Changing an antibody against a DUF5615 domain-containing protein

The target, a DUF5615 domain-containing protein from the Microgenomates group: MSLSTQRSKFLLDENVRVELANFLKSKNFDIKLAPKSVSDSTLALISKKEKRIFVTNDEDFVDCDRDTIFSLVWLRVPQNDAELLIKSFNKLLEEFSDFSGNFVVLEPNTWESSPLAE

The starting antibody Fv, with each chain numbered sequentially: VH: QVQLVQSGAEVKKPGSSVKVSCKSSGGSLNTYSISWVRQAPGQGLDWMGGIIPKRGKTAYAQKFQGRVTISADIFSNTAYMELNSLTSEDTAVYFCAREDYGPTPLDKVVWGQGTTVTVSS VL: QSALTQPPAVSGTPGQRVTISCSGSDSNIGQGSMNWYQQFPGTAPKLLIYSNDMRSSVVPDRFSGSKSGTSASLAISGLQSEDEAEYYCAARVIILNTEVFGGGTQLTVL

Predicted structure:
């Protein structure tokens, strides 16, 4: 497992705080910023094809199935508090690694996960 | 500042239905979830169900499944709860509450004032 | 019968620290997060704590929440007569869009 384990790759929605992007880069994660003005279906396809965890403040993706999107992190942390966002996201990364095919809801200092629908 | 204003008190006969409204002022329903919670006289809070208005996604407590319908109209910023086949056990104060996911949430959860529904013959 | 178990009553004297317990299961407290509500007679509930330990706006820091496994606790330090109210725990599972309440705890300040 560990020899075949690849480090997570992220796709950050355009409204995600730049501080989170910088934090993830500082941890040597592969980060792609979502293209501007593309449809939700295009973003899901990029996530699926490139095996990127899609990170967004928008709940529009929560009904995507695992054939449509690779993984989802739905941010529910106040957007005016970048330090809390980074702290909460870091805690998620320390406690959870099984992103493929899973949906994560991130709240202040806690998270929930569930398999994406089939 | 966001307020939830509910429709007025109702007196109903057994076997009838009631539909309570919950209007959001000072904010769009499109960014929230709405829950309905009731409280019988002298009793605790009893979660009935909820809706995510933007998605139309509902969830219901098993106790109320089949009798309750929760809906929302984003254009009027109003959520609704309809409870059918009323009995005297449905006499309670019915609350709506919203959970805010906004970028600067001042109030994470806001409650309506409550609507008293009395079921008697 | 509530999905979450709270003591029906607790009491304390001014200045004391009291705790209100809340017990649940893997499918509610374990999977989700805890909210705590305060309710005075004849009024709507007011959110005190969300996401297990986050204080809501204008809630004094003498109110604190915690969660461990399938149990949660609300602590009130520096107890005041104005804290006399009913307190409810609630387990929120965001992914399911569900919430379950405890039976409530009447706090009396002697």
């Amino acid at each position: 497992m560990s020899l075949s384990t690849q480090r997570s790759k992220f796709l950050l929605d355009e409204n995600v705080r730049v501080e989170l992007a910088n934090f993830l880069k500082s941890k040597n994660f592969d980060i792609k910023l979502a293209p501007k003005s593309v449809s939700d279906s295009t973003l899901a396809l990029i996530s699926k094809k490139e095996k990127r965890i899609f990170v967004t403040n928008d709940e529009d993706f929560v009904d995507c199935d695992r054939d449509t999107i690779f993984s989802l992190v739905w941010l529910r942390v106040p957007q005016n508090d970048a330090e809390l966002l980074i702290k909460s996201f870091n805690k998620l990364l320390e406690e959870f690694s099984d992103f493929s095919g899973n949906f994560v809801v991130l709240e202040p200092n806690t998270w929930e996960s569930s398999p994406l629908a089939e | 500042q966001v307020q939830l204003v509910q429709s007025g008190a109702e007196v109903k006969k057994p076997g009838s239905s009631v539909k309570v409204s919950c209007k959001s002022s000072g904010g769009s329903l499109n960014t929230y979830s709405i829950s309905w919670v009731r409280q019988a006289p002298g009793q605790g809070l009893d979660w009935m169900g909820g809706i995510i208005p933007k998605r139309g996604k509902t969830a219901y407590a098993q106790k109320f499944q089949g009798r309750v319908t929760i809906s929302a109209d984003i254009f009027s910023n109003t959520a609704y709860m309809e409870l059918n086949s009323l009995t005297s056990e449905d006499t309670a104060v019915y609350f709506c509450a919203r959970e805010d996911y906004g970028p600067t949430p001042l109030d994470k959860v806001v409650w309506g004032q409550g609507t008293t529904v009395t079921v008697s013959s | 019968q509530s999905a979450l178990t709270q003591p029906p009553a607790v009491s304390g004297t001014p200045g004391q620290r009291v705790t209100i317990s809340c017990s649940g299961s893997d499918s509610n407290i374990g999977q989700g997060s805890m909210n705590w509500y305060q309710q005075f007679p004849g009024t709507a509930p007011k959110l005190l704590i969300y996401s297990n330990d986050m204080r809501s706006s204008v809630v004094p820091d003498r109110f604190s929440g915690s969660k461990s496994g399938t149990s949660a606790s609300l602590a009130i330090s520096g107890l005041q007569s104005e804290d006399e109210a009913e307190y409810y725990c609630a387990a929120r599972v965001i992914i399911l869009n569900t919430e379950v309440f405890g039976g409530g705890t009447q706090l009396t300040v002697l």

The target's site includes an acidic stretch (E59, D60, D63), a loop bearing R76, and strands presenting W74, F103, V105, E107 and E112. The heavy chain meets the acidic stretch, the light chain covers much of the strand surface, and both reach R76. All structures and outcomes here are computed predictions, untested by experiment.

What does light-chain G32Y/V93T do, where both original residues only graze the target's E112? The modelled interface deteriorates, so the starting antibody remains the best design so far. Y32 finds no lasting contact and T93 still only grazes E112. The antibody shifts, gaining some polar contacts but losing the packing of light-chain I94 on the target's R76. Either change could be responsible.

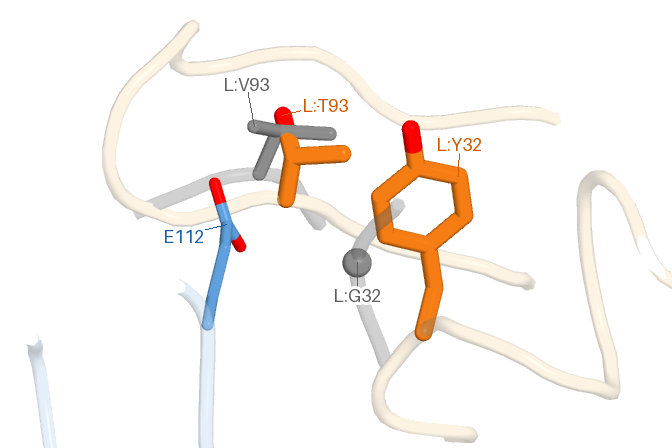
Light-chain G32Y/V93T beside the target's E112, with old side chains gray, new ones orange and target residues blue. Only one of the repeated predictions is pictured each time, with dashes for its possible hydrogen bonds; the text follows the consensus of the predictions, so the two can differ.

How does heavy-chain P103T with light-chain I95V fare? P103 brushes the target's P78, Q79 and N80, while I95 rests against its F103, V105 and E112 to S114. Predicted binding is essentially unchanged, and the pair is set aside. T103 settles against Q79 and V95 keeps the isoleucine's contacts, suggesting that a smaller branched side chain can serve there.

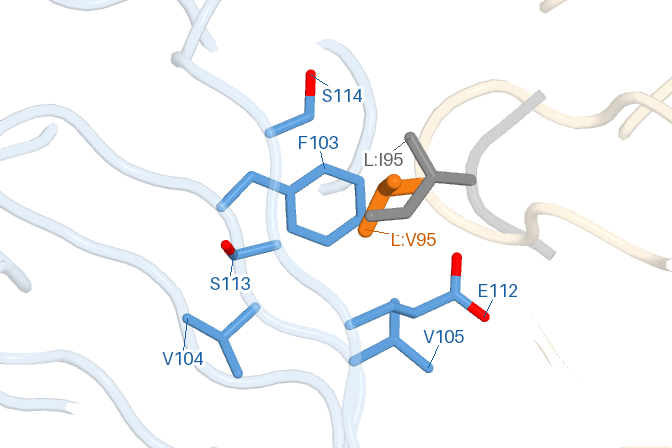
Light-chain I95V with the target's F103 to V105 and E112 to S114.

What follows from light-chain Q31R/D53S, at residues that lightly touch the target's E112 and N109, respectively? This design is predicted to bind more tightly and becomes the best design so far. R31 skims the target's W111 to S114, and S53 has no steady partner. These faint contacts explain little, though adding a positive charge and removing a negative one may suit a surface carrying E107 and E112.

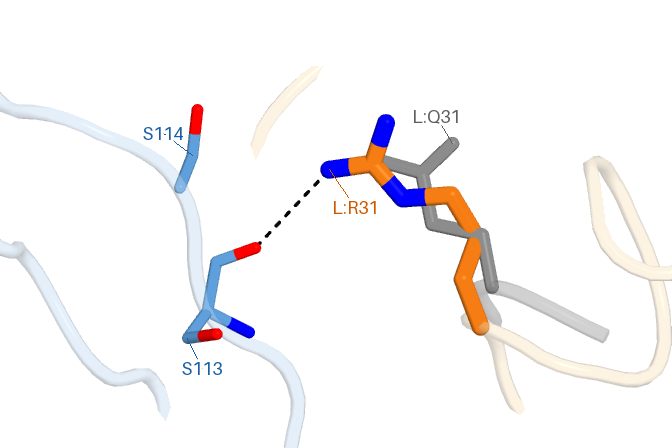
Light-chain Q31R near the target's S113 and S114.

What happens with light-chain I95P, where isoleucine covers the target's F103 and V105 and hydrogen bonds through its backbone to E112? The modelled interface deteriorates sharply, and I95 stays. Proline keeps most of the packing but loses the target's S113 and the hydrogen bond. Its rigid ring, which leaves no backbone NH, probably fits poorly alongside this strand.

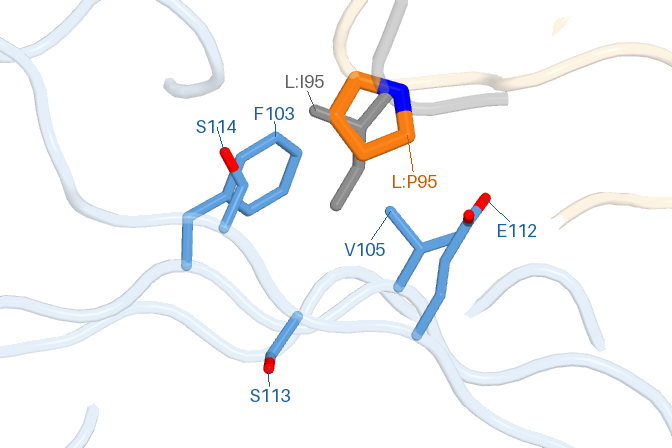
Light-chain I95P with the target's F103, V105 and E112 to S114.

How does the acidic stretch respond to heavy-chain R55W? The arginine lies against the target's E59 and V62 and forms a salt bridge with D63. The variant is predicted to bind more weakly and is dropped. Tryptophan contacts V62 and D63 but cannot pair with a charge, which likely accounts for the loss.

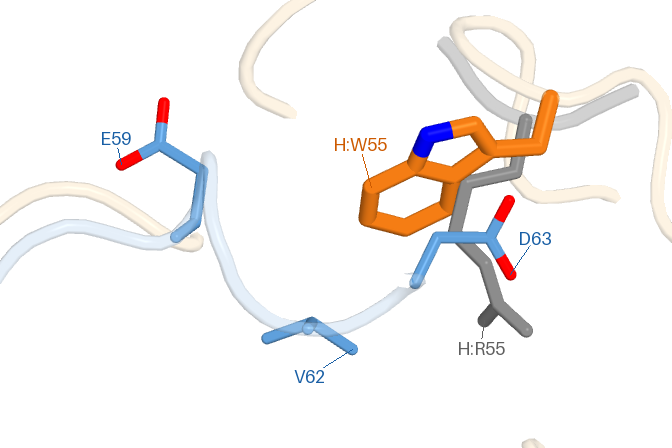
Heavy-chain R55W with the target's E59, V62 and D63, the old binder overlaid on the new pose.

What about light-chain R31L, given the arginine's light contact with the target's W111 to S114? Predicted binding is much weaker, so R31 stays. Leucine only brushes E112. This change stands alone, showing that position 31 matters despite its sparse contacts, perhaps because a long, positive side chain complements the nearby glutamate.

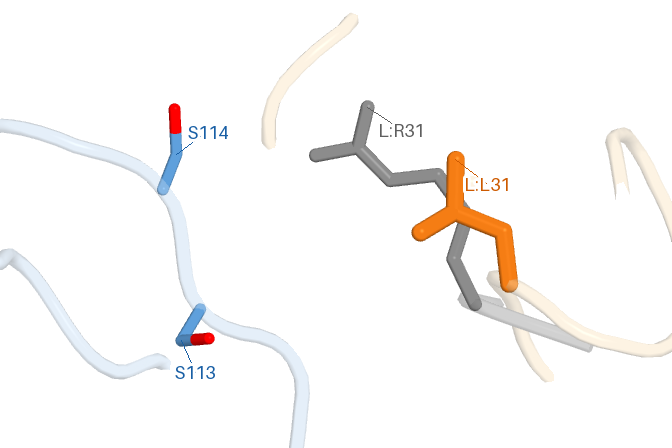
Light-chain R31L near the target's S113 and S114.

What comes of light-chain V93S, replacing a valine that just reaches the target's E112? The modelled interface improves, giving a new best design so far. S93 hydrogen bonds to E112, light-chain R31 now forms a salt bridge with that same glutamate, and light-chain I94 packs against the target's W74. A small hydroxyl side chain seems to satisfy the carboxylate while leaving its neighbours room.

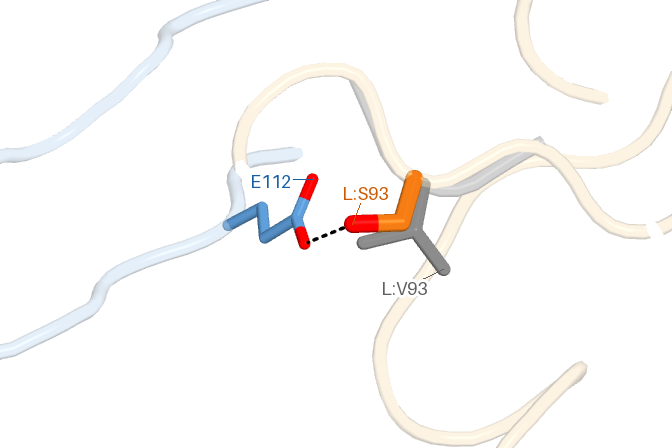
Light-chain V93S beside the target's E112.

How does light-chain S93R compare with the serine and its hydrogen bond to the target's E112? It is predicted to bind far more weakly and is discarded. R93 forms a salt bridge with E112, but light-chain R31 loses its own, and light-chain I94 leaves the target's W74. The two arginines probably compete for one partner in limited space.

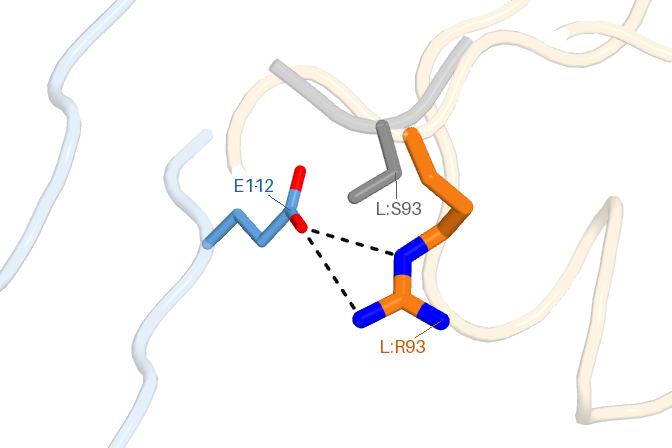
Light-chain S93R beside the target's E112.

What is the effect of light-chain R31S/S51R, when R31 pairs with the target's E112 and S51 sits against its P108? The modelled interface deteriorates greatly, and neither change is kept. S31 hardly reaches E112. R51 gains a salt bridge with the target's E107 but approaches its positively charged R76. Heavy-chain E99 loses R76, light-chain S33 loses E107, and light-chain M54 loses P108. Both changes plausibly contribute.

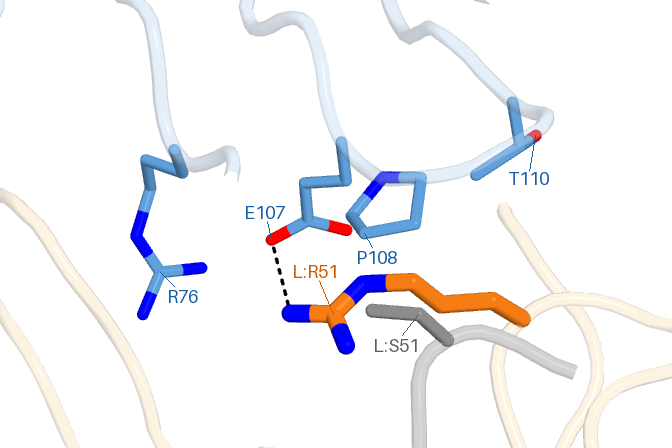
Light-chain S51R with the target's R76, E107, P108 and T110.

Where does heavy-chain D100L with light-chain R31N lead? D100 skims the target's R76, and R31 holds the salt bridge to its E112. Binding is predicted to be weaker, so the best design so far stands. L100 and N31 make only glancing contact with those same partners. The lost salt bridge is a likely cause, although the leucine's share is unknown.

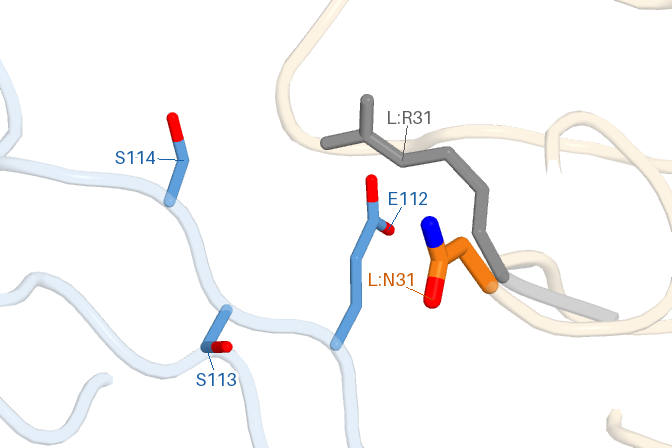
Light-chain R31N near the target's E112, S113 and S114.

What happens when heavy-chain P103S joins light-chain S33N? The proline grazes the target's V77 and Q79, and the serine hydrogen bonds to its E107. The modelled interface holds about level, and the pair is not adopted. S103 has no lasting contact, while N33 trades the hydrogen bond for faint contacts with the target's E107 and T110 to E112. That bond appears dispensable in this combination.

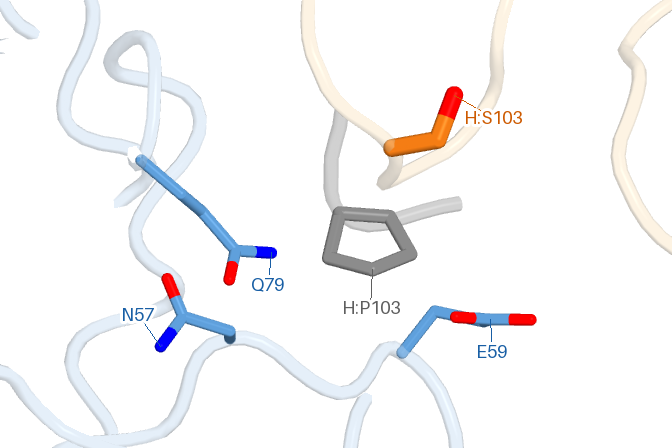
Heavy-chain P103S with the target's N57, E59 and Q79.

How does light-chain S93T/I95L behave, with S93 bonded to the target's E112 and I95 lying across its F103 and V105? The design is predicted to bind much more weakly and is left behind. L95 keeps the same packing partners, but T93 loses the hydrogen bond. Light-chain R31 loses its salt bridge, and light-chain I94 loses the target's W74 and V105. Threonine's extra methyl or leucine's different branching may unsettle the loop.

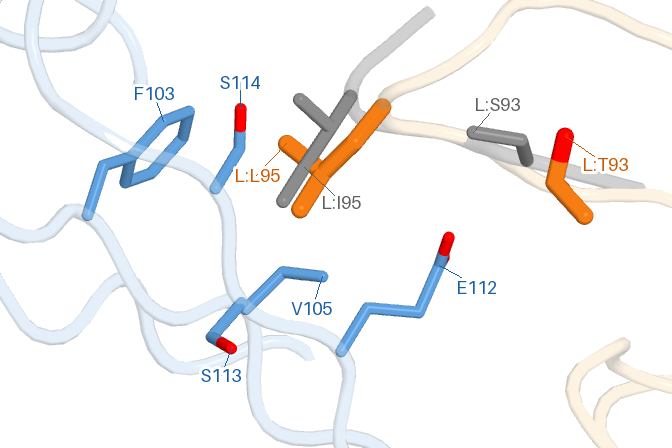
Light-chain S93T/I95L with the target's F103, V105 and E112 to S114.

What does heavy-chain P103V with light-chain S51R bring? P103 lightly touches the target's V77 and Q79, and S51 rests on its P108. The modelled interface deteriorates severely, so both originals stay. V103 packs along the target's R76 to P78, and R51 again pairs with E107 close to R76. Salt bridges from heavy-chain K54 and E99 and light-chain R31 disappear. R51 is the likelier cause, having featured in another large loss, but is never tested alone.

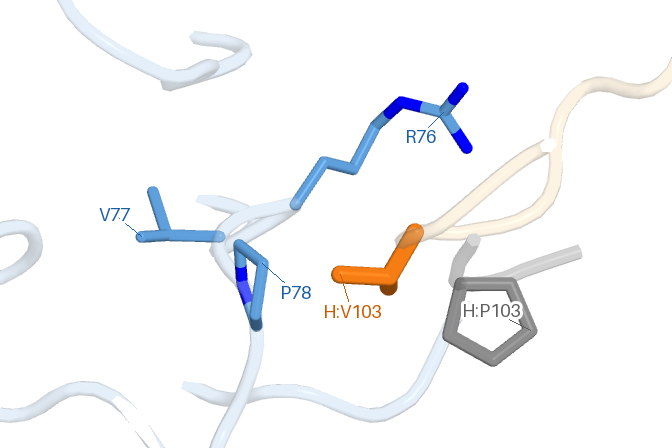
Heavy-chain P103V with the target's R76, V77 and P78, the old binder overlaid on the new pose.

What do heavy-chain P105F and light-chain I95F do? P105 has no steady target contact, whereas I95 covers the target's F103, V105 and E112 to S114. Predicted binding is weaker, and the pair is dropped. Heavy-chain F105 reaches the target's P78 and F95 keeps the isoleucine's partners, but light-chain I94 loses the target's W74. Added bulk at either position may disturb the fit.

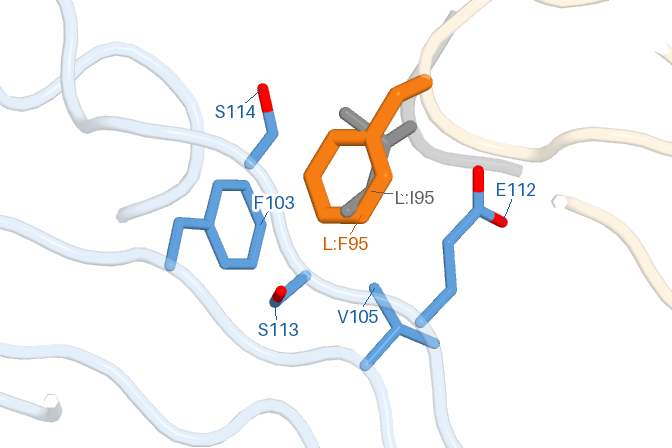
Light-chain I95F with the target's F103, V105 and E112 to S114.

What results from heavy-chain D100P/P103L, where D100 brushes the target's R76 and P103 its V77 and Q79? The modelled interface improves, making this the best design so far. P100 hydrogen bonds to R76 through its backbone, while L103 has no steady contact. Heavy-chain T104 and L106 now pack on R76, and T104 on V77 too. Heavy-chain E99 loses its salt bridge to R76, but heavy-chain K108 no longer brings a like charge close to it. Moving the proline probably reshapes the loop, though neither change can be credited alone.

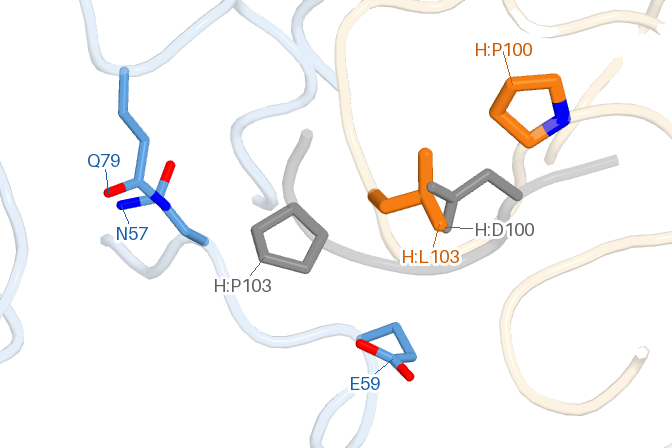
Heavy-chain D100P/P103L with the target's N57, E59 and Q79.

The best design overall carries heavy-chain D100P/P103L and light-chain Q31R/D53S/V93S. It is predicted to bind far more tightly than the starting antibody, with a confidently modelled interface.

Its sequence: VH: QVQLVQSGAEVKKPGSSVKVSCKSSGGSLNTYSISWVRQAPGQGLDWMGGIIPKRGKTAYAQKFQGRVTISADIFSNTAYMELNSLTSEDTAVYFCAREPYGLTPLDKVVWGQGTTVTVSS VL: QSALTQPPAVSGTPGQRVTISCSGSDSNIGRGSMNWYQQFPGTAPKLLIYSNSMRSSVVPDRFSGSKSGTSASLAISGLQSEDEAEYYCAARSIILNTEVFGGGTQLTVL

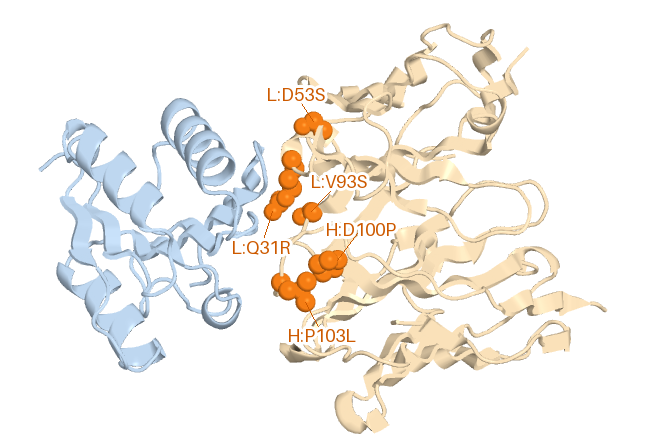
The final complex, with the target pale blue, the binder pale orange and the changed side chains as orange spheres.

The predictions favor meeting the target's E112 with a long, positive side chain at light-chain 31 and a small hydroxyl at light-chain 93. Next to these, branched hydrophobic residues at light-chain 94 and 95 cover the target's W74, F103 and V105, with isoleucine or possibly valine at 95. The acidic stretch suits positive residues at heavy-chain 54 and 55. The target's R76 is well served by a backbone hydrogen bond from heavy-chain P100 and packing from heavy-chain T104 and L106, while small polar residues at light-chain 33 and 51 meet the target's E107.

The predictions disfavor proline at light-chain 95, arginine at light-chain 93 and probably 51, and giving up the arginines at light-chain 31 or heavy-chain 55. On this surface, a new salt bridge appears to be a poor trade when it displaces the contacts around it.